# Editing a nanobody against a YciI family protein

An isoleucine on a helix is the landmark of this site, on a YciI family protein from Weeksellaceae. The starting nanobody grips it with both framework and CDR3 residues.

Target sequence: MKYFIVNYTHPDEEGWKKFLQPHIDFLVDCVSKGYIYSSGPIMDSNVRSAMIIFSVESKAEAERLISEDPYTIHGQVGSCTIFEWTPLFGIMSNGTNEIPQELIS

Starting nanobody: QVQLVESGGGLVQAGGTLKLSCAASGSISSFLAMAWYRQAPGKQRELVASIYSGGTTKYADSVKGRFTISKDNAENTLYLRMNSLKPEDTAVYYCKAIRLVNQRVYDYWGQGTQVTVSS

Folding the sequences together gives this model.
């Protein structure tokens, strides 16, 4: 199981609103299937933005989920960054609160 | 920078069949999605069918069971097979492709092909 941080921008506010409910339905379905570690809006950006952290087996699976987001087919995604991430510390993490030795060798 | 060229439209009798093609320049294997849209006179352009990078397909309710979207990555071509055509299917049909390139999502559109279904 791997984690992928995805940041979206939505430069078209009207389009963002129009497809918000289909997007929420997609997210709820992903949560029910265990694909989402966490998701929410980015509040201090100058463009409407969101972060989705996918919990999936590969980057290709994260990209497939991005492709199936209603915002994608309806032209509502401006920029889209994808980074693999490993949760080690924090209150939302089931991590060990330790740094694995292989990350410091 | 992707060019999309639709073909296969024409005049057909109600109940007939057409197969639309959309030839893409360059490789389509990495596209996030491709889709067919249509626009009838006086109407807004509407999504007809979509195919996603994982192979999942979706259809508008008005065409379910009659239309089939598919693609051929080797030929860089998207298809729409339309069966049991009705006069209400008369429209200009457009191909759309969606790519993620350099952290940006880009939409590309073809110029459209006319489908006319006579009663």
């Amino acid at each position: 199981m791997k984690y992928f941080i995805v940041n979206y921008t939505h430069p078209d506010e009207e389009g963002w609103k129009k497809f918000l409910q289909p997007h929420i339905d997609f997210l709820v379905d992903c949560v029910s299937k265990g694909y989402i570690y966490s998701s929410g809006p980015i509040m201090d950006s100058n463009v409407r933005s969101a972060m989705i952290i996918f919990s999936v087996e590969s980057k290709a699976e994260a990209e497939r989920l991005i492709s199936e987001d209603p915002y994608t087919i309806h032209g509502q995604v401006g920029s889209c960054t994808i980074f693999e991430w490993t949760p080690l510390f924090g209150i939302m993490s089931n991590g060990t609160n330790e740094i694995p030795q292989e990350l410091i060798s | 920078q992707v060019q999309l060229v639709e073909s296969g439209g024409g005049l057909v009798q109600a109940g007939g069949t057409l197969k639309l093609s959309c030839a893409a320049s360059g490789s389509i294997s990495s596209f996030l999605a491709m889709a067919w849209y249509r626009q009838a006179p006086g109407k807004q352009r509407e999504l007809v069918a979509s195919i996603y990078s994982g192979g999942t397909t979706k259809y508008a309710d008005s065409v379910k069971g009659r239309f089939t979207i598919s693609k051929d990555n080797a030929e860089n071509t998207l298809y729409l097979r339309m069966n049991s055509l009705k006069p209400e299917d008369t429209a200009v049909y457009y191909c759309k492709a969606i790519r993620l390139v350099n952290q940006r999502v880009y939409d590309y559109w073809g110029q459209g092909t006319q489908v006319t279904v006579s009663s």

Numbering is sequential along each chain, not by an antibody scheme. All structures and binding changes here are computed, not measured in a lab.

That isoleucine is target I73. Edited positions always belong to the binder. Each variant is built on and compared with the incumbent, the best design so far, and its edits are kept only if it takes over.

## L to W at position 100, Q to D at position 103

Problem: In CDR3, L100 rests on target C80, while Q103 pairs backbones with C80 and touches target T81. What is the verdict on these edits?

Solution: Favorable: predicted binding is far stronger, and this becomes the incumbent. W100 spans target E63, I66, C80 and I82 and hydrogen-bonds to the C80 backbone. D103 keeps the glutamine's contacts. The broad indole, bridging helix and strand, probably helps, though neither edit is isolated.

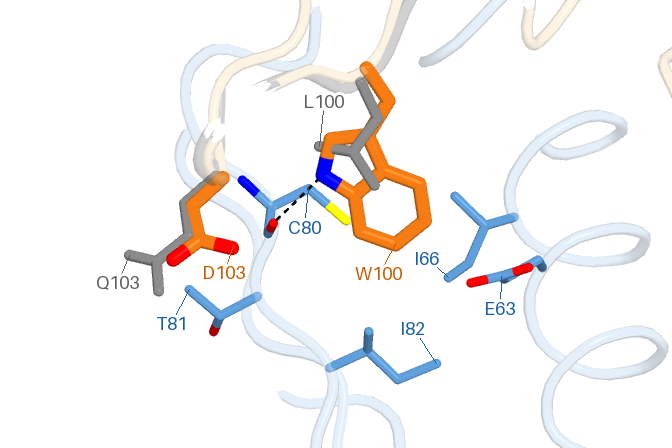
L to W at position 100 and Q to D at position 103 near target C80 and I82, with old side chains gray, new ones orange and target residues blue. Throughout, dashed lines are the polar contacts of just the one model drawn; the text counts only contacts that most of the models share.

## A to V at position 33, D to H at position 103

Problem: A33 grazes target I73, and D103 pairs with target C80. For someone deciding what to order, is this variant better or worse?

Solution: Worse; predicted binding drops sharply. No reliable pose emerges, so contacts cannot show which edit is responsible.

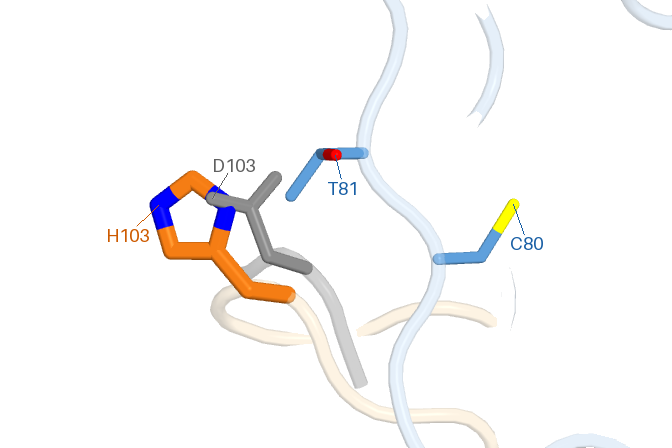
D to H at position 103, overlaid on the earlier pose beside target C80 and T81.

## L to W at position 32

Problem: L32, in CDR1, lies against target S67 and T72. Does tryptophan strengthen the hold?

Solution: No, predicted binding gets much weaker. W32 additionally reaches target I66 and C80, but binder S53 loses its hydrogen bond to target S67, and binder R104 leaves target S79. The ring may crowd a patch that W100 already occupies.

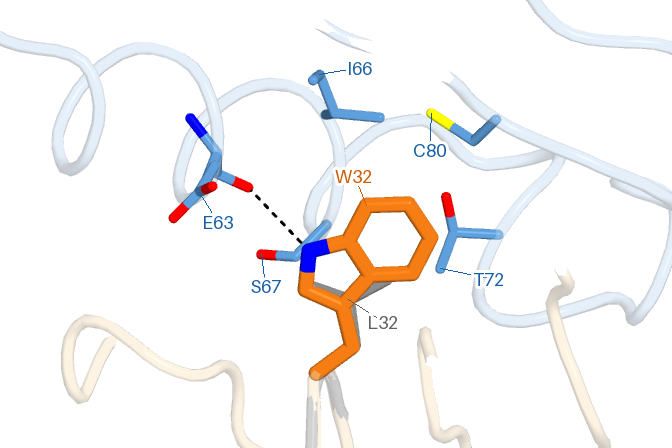
L to W at position 32, with target I66, S67, T72 and C80.

## S to T at position 53, G to T at position 54

Problem: In CDR2, S53 hydrogen-bonds to target S67, and G54 skims target R64. Does this variant bind more tightly?

Solution: No; modelled binding is far weaker. T54 leans on R64, but T53 makes no lasting contact. Side chains that branch close to the backbone may strain this turn.

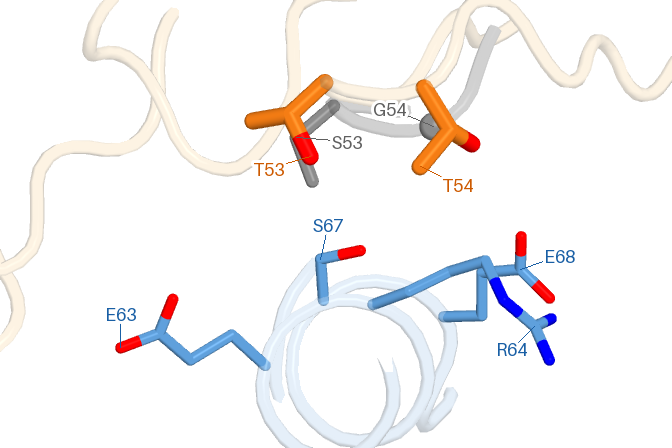
S to T at position 53 and G to T at position 54, near target R64 and S67.

## Y to F at position 52, W to I at position 100

Problem: Y52 covers target S67 and E68, and W100 bridges the target's helix and strand. What is the verdict?

Solution: Unfavorable: expected binding is much weaker, with no dependable placement. The variant gives up both a hydroxyl and a broad ring, and either could matter.

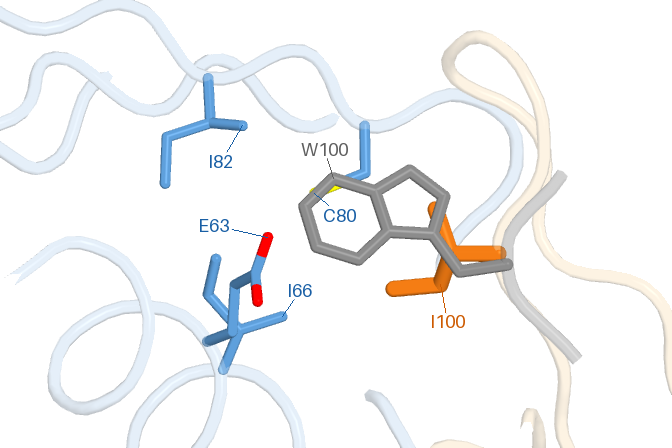
W to I at position 100, overlaid on the earlier pose by target I66, C80 and I82.

## S to T at position 53, K to Q at position 58

Problem: S53 bonds to target S67, while K58 only brushes target E68. Would this be a better or worse design to order?

Solution: Worse; predicted binding falls steeply, and the pose is uncertain. Threonine at 53 is again a suspect, as is losing a positive charge near E68.

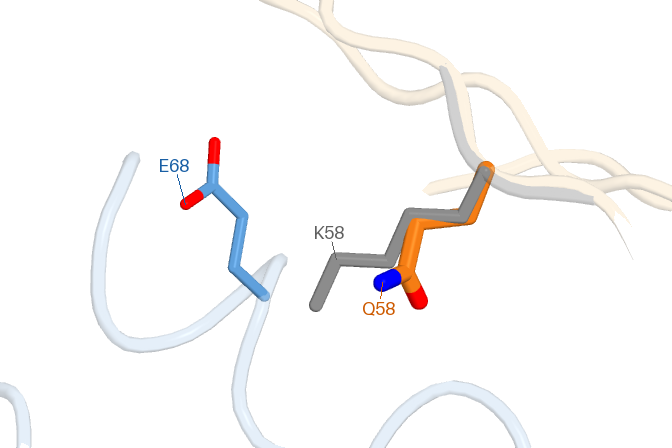
K to Q at position 58, overlaid on the earlier pose beside target E68.

## A to V at position 33, M to I at position 34

Problem: A33 and M34 both make slight contact with target I73. Do these edits strengthen the hold?

Solution: No, computed binding gets far weaker, without a convincing pose. Two branched side chains might distort CDR1, but contacts offer no explanation.

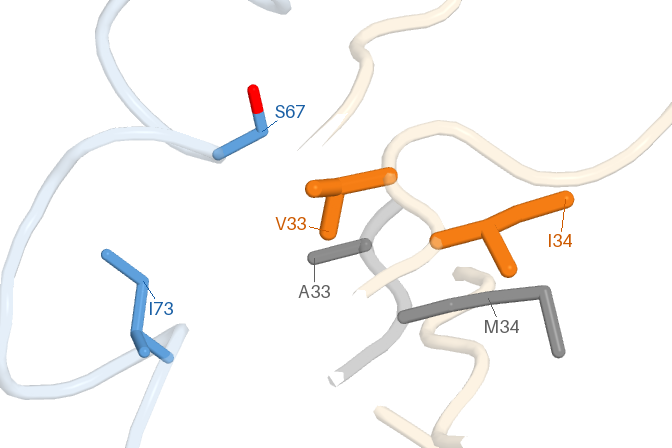
A to V at position 33 and M to I at position 34, near target S67 and I73.

## L to R at position 32, W to F at position 100

Problem: L32 meets target S67 and T72, and W100 meets target E63, I66, C80 and I82. Is binding tighter after these edits?

Solution: No; it is predicted to be much weaker, and the complex is poorly defined. Arginine may bury a charge, while phenylalanine lacks the indole's hydrogen-bond donor.

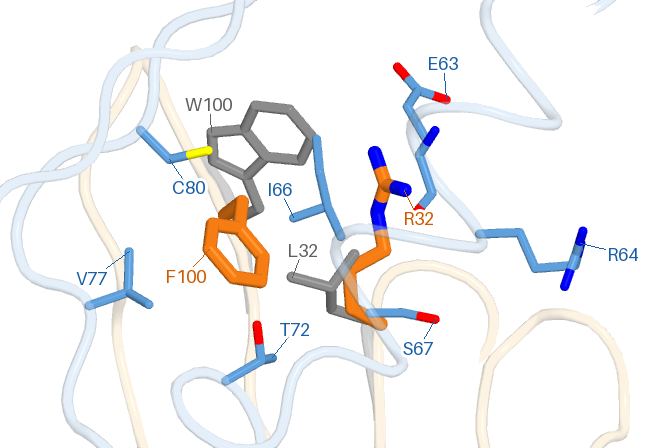
L to R at position 32 and W to F at position 100, overlaid on the earlier pose near target I66, S67 and C80.

## I to V at position 98

Problem: I98, in CDR3, presses against target I73. What is the verdict on removing one carbon?

Solution: Favorable: predicted binding is stronger, and this variant becomes the incumbent. V98 only lightly touches target T72 and I73, and binder L47 loses contact with target H74. Fewer contacts do not explain a gain, though the smaller side chain may ease crowding.

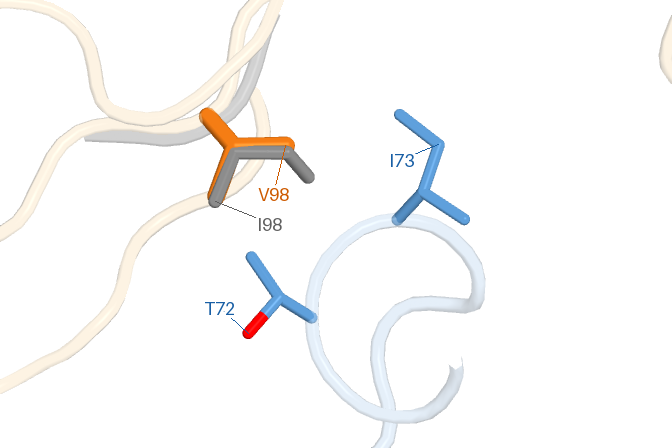
I to V at position 98, beside target T72 and I73.

## V to I at position 98, W to I at position 100

Problem: V98 brushes target T72 and I73, and W100 stretches from target E63 to I82. Is this variant a better or worse one to order?

Solution: Worse; modelled binding drops a long way. I98 packs more closely, and binder D103 gains a salt bridge to target K59. However, I100 reaches only target E63 and I66, and binder S53 loses its bond to target S67. Giving up the strand contacts at 100 probably adds to the cost of undoing the valine.

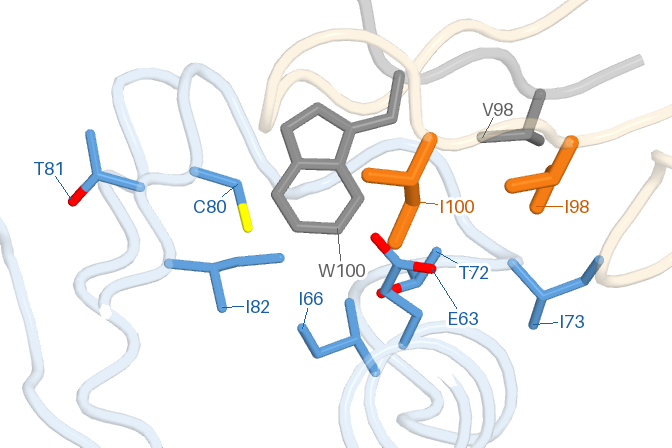
V to I at position 98 and W to I at position 100, with target I66, I73 and C80.

## D to W at position 103, R to N at position 104

Problem: D103 lies along target C80 and T81, and R104 rests on target S79. Do these edits strengthen the hold?

Solution: No, expected binding weakens greatly, and no trustworthy pose appears. Changing adjacent residues may disturb the loop's pairing with the target strand.

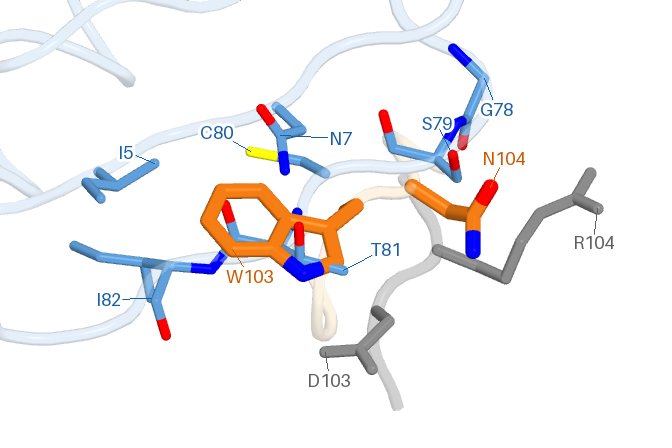
D to W at position 103 and R to N at position 104, overlaid on the earlier pose along target S79, C80 and T81.

## W to Y at position 100

Problem: W100 covers target E63, I66, C80 and I82 and bonds to the C80 backbone. Does tyrosine bind more tightly?

Solution: No; predicted binding is far weaker, and placement is unreliable. This lone edit shows that not just any aromatic ring will do. The indole's shape and NH position probably both count.

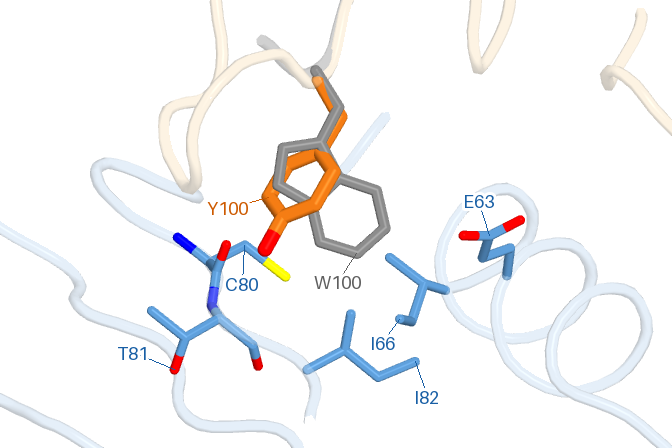
W to Y at position 100, overlaid on the earlier pose by target I66, C80 and I82.

## V to P at position 98, D to E at position 103

Problem: V98 sits lightly on target T72 and I73, and D103 pairs with target C80. What is the verdict?

Solution: Unfavorable: computed binding is much weaker, with no settled pose. Proline removes a backbone NH and could bend CDR3, though the longer acid may contribute.

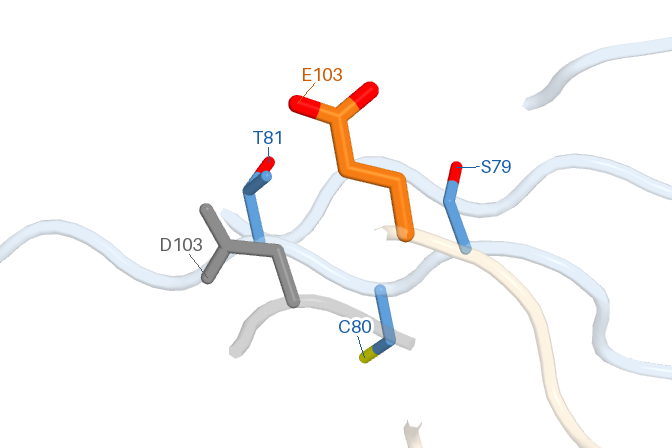
D to E at position 103, overlaid on the earlier pose near target C80 and T81.

## Y to F at position 52, D to E at position 107

Problem: Y52 lies over target S67 and E68, and D107 grazes target G75. Would ordering this variant get a better or worse binder?

Solution: Worse; predicted binding drops heavily, and the pose is unresolved. The tyrosine hydroxyl may suit this polar surface, but its removal is not tested alone.

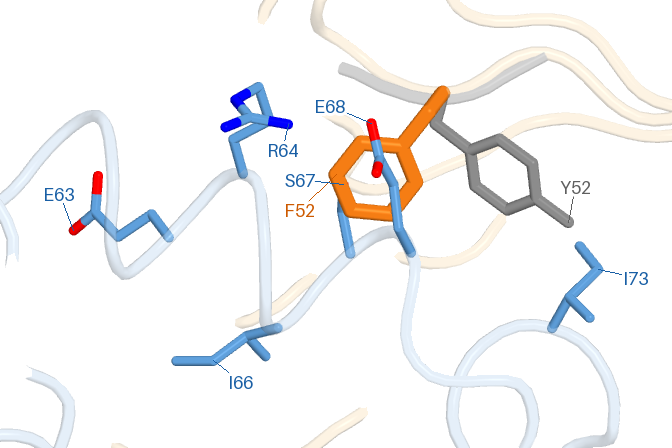
Y to F at position 52, overlaid on the earlier pose beside target S67 and E68.

## W to V at position 100, V to R at position 105

Problem: W100 spans target I66 and C80, while V105 touches target V77 and pairs backbones with target G78. Do these edits strengthen the hold?

Solution: No, modelled binding gets far weaker, and no credible pose remains. Valine is probably too small to replace the indole, and arginine may suit the nonpolar V77 poorly.

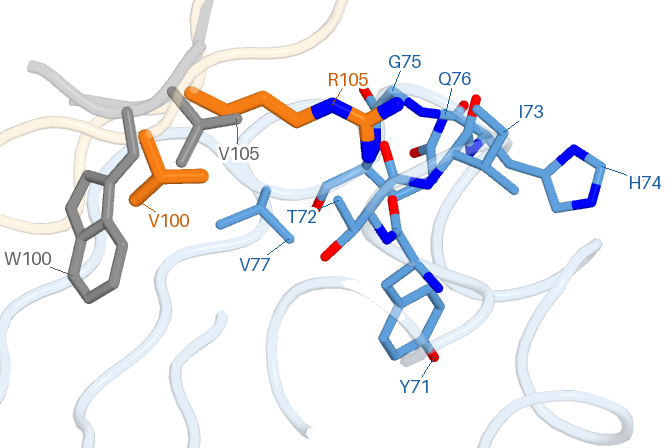
W to V at position 100 and V to R at position 105, overlaid on the earlier pose near target G75 and V77.

## S to L at position 53, R to T at position 99

Problem: S53 hydrogen-bonds to target S67, while R99 has no consistent target contact. Does this variant bind more tightly?

Solution: Yes, it is predicted to bind more tightly and becomes the incumbent. L53 packs against target E63 and S67 and bonds to S67 through its backbone. Leucine branches farther out than threonine, so it may add surface without strain. T99 makes no regular contact but could help by shaping CDR3.

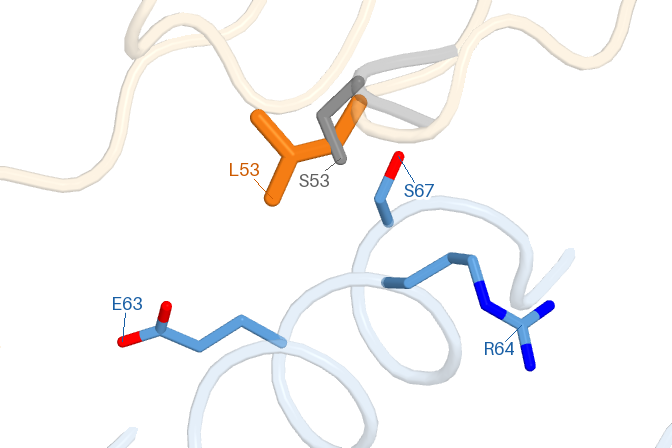
S to L at position 53, with target E63, R64 and S67.

## V to T at position 105, D to E at position 107

Problem: V105 rests on target V77 and pairs with target G78, and D107 skims target G75. What is the verdict?

Solution: Unfavorable: expected binding is much weaker. T105 and E107 bond to the backbones of V77 and G75, respectively, but the G78 pairing disappears. Binder L53 and R104 also lose packing on target S67 and S79. The new bonds may pull the loop out of alignment.

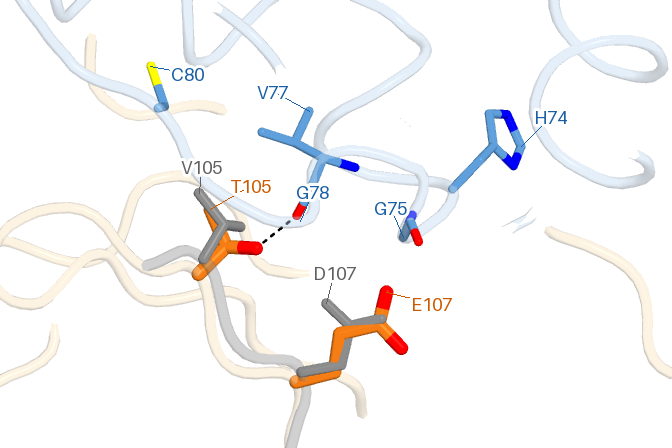
V to T at position 105 and D to E at position 107, near target G75, V77 and G78.

## L to F at position 32, R to W at position 104

Problem: L32 touches target S67 and T72, with a backbone bond to S67, and R104 lies on target G78 and S79. Is this a better or worse design to order?

Solution: Worse; predicted binding drops. F32 adds target I66 but loses the backbone bond, while W104 keeps the arginine's contacts. Once more, a ring at 32 may be too bulky.

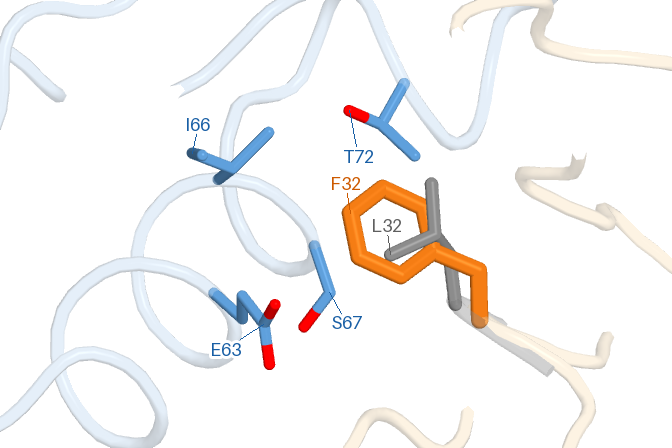
L to F at position 32, with target I66, S67 and T72.

## Y to Q at position 52, G to N at position 54

Problem: Y52 rests on target S67 and E68, and G54 just reaches target R64. Do these edits strengthen the hold?

Solution: No, computed binding gets much weaker, and the pose is doubtful. Losing either the flat ring or glycine's flexibility could unsettle CDR2.

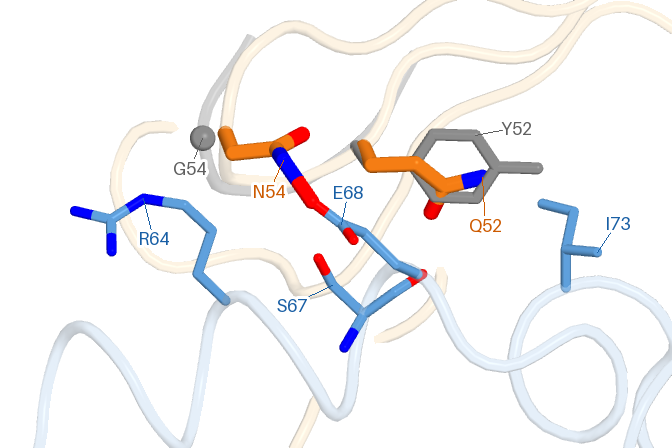
Y to Q at position 52 and G to N at position 54, near target R64, S67 and E68.

## The resulting design

The best design carries S to L at position 53, I to V at position 98, R to T at position 99, L to W at position 100 and Q to D at position 103. Its interface is modelled with confidence, and its predicted binding far exceeds that of the start.

Final sequence: QVQLVESGGGLVQAGGTLKLSCAASGSISSFLAMAWYRQAPGKQRELVASIYLGGTTKYADSVKGRFTISKDNAENTLYLRMNSLKPEDTAVYYCKAVTWVNDRVYDYWGQGTQVTVSS

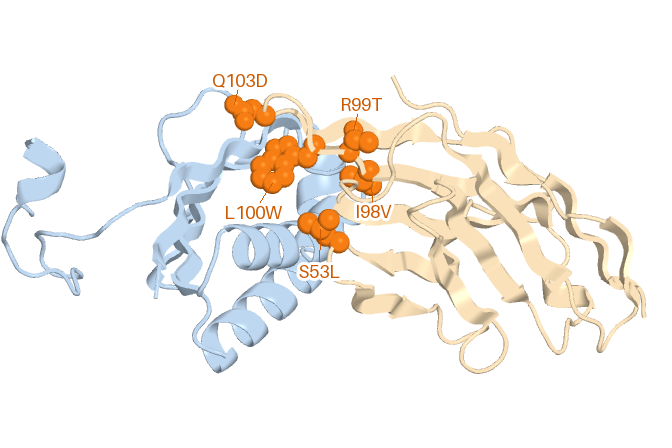
The whole final complex, with the target pale blue, the binder pale orange and side chains that differ from the start as orange spheres.

## What this target wants

The predictions favor tryptophan at binder position 100, covering target E63, I66, C80 and I82. Next to it, they favor intact backbone pairing of binder D103 and V105 with target C80 and G78.

Around target I73, they favor compact packing from binder A35, L47, S50 and V98, while binder Y37 and K96 bond to its backbone. Valine does better than isoleucine at 98.

Along the helix bearing target S67 and E68, the preferred design has leucines at 32 and 53, tyrosine at 52 and a hydrogen-bonding threonine at 56.

The predictions argue most clearly against tyrosine at 100 and tryptophan at 32, each tested alone. Paired edits also caution against other replacements for W100 or Y52, valine at 33, threonine at 53, and polar or charged residues at 105. Extra contacts often fail to improve predicted binding when existing hydrogen bonds are lost.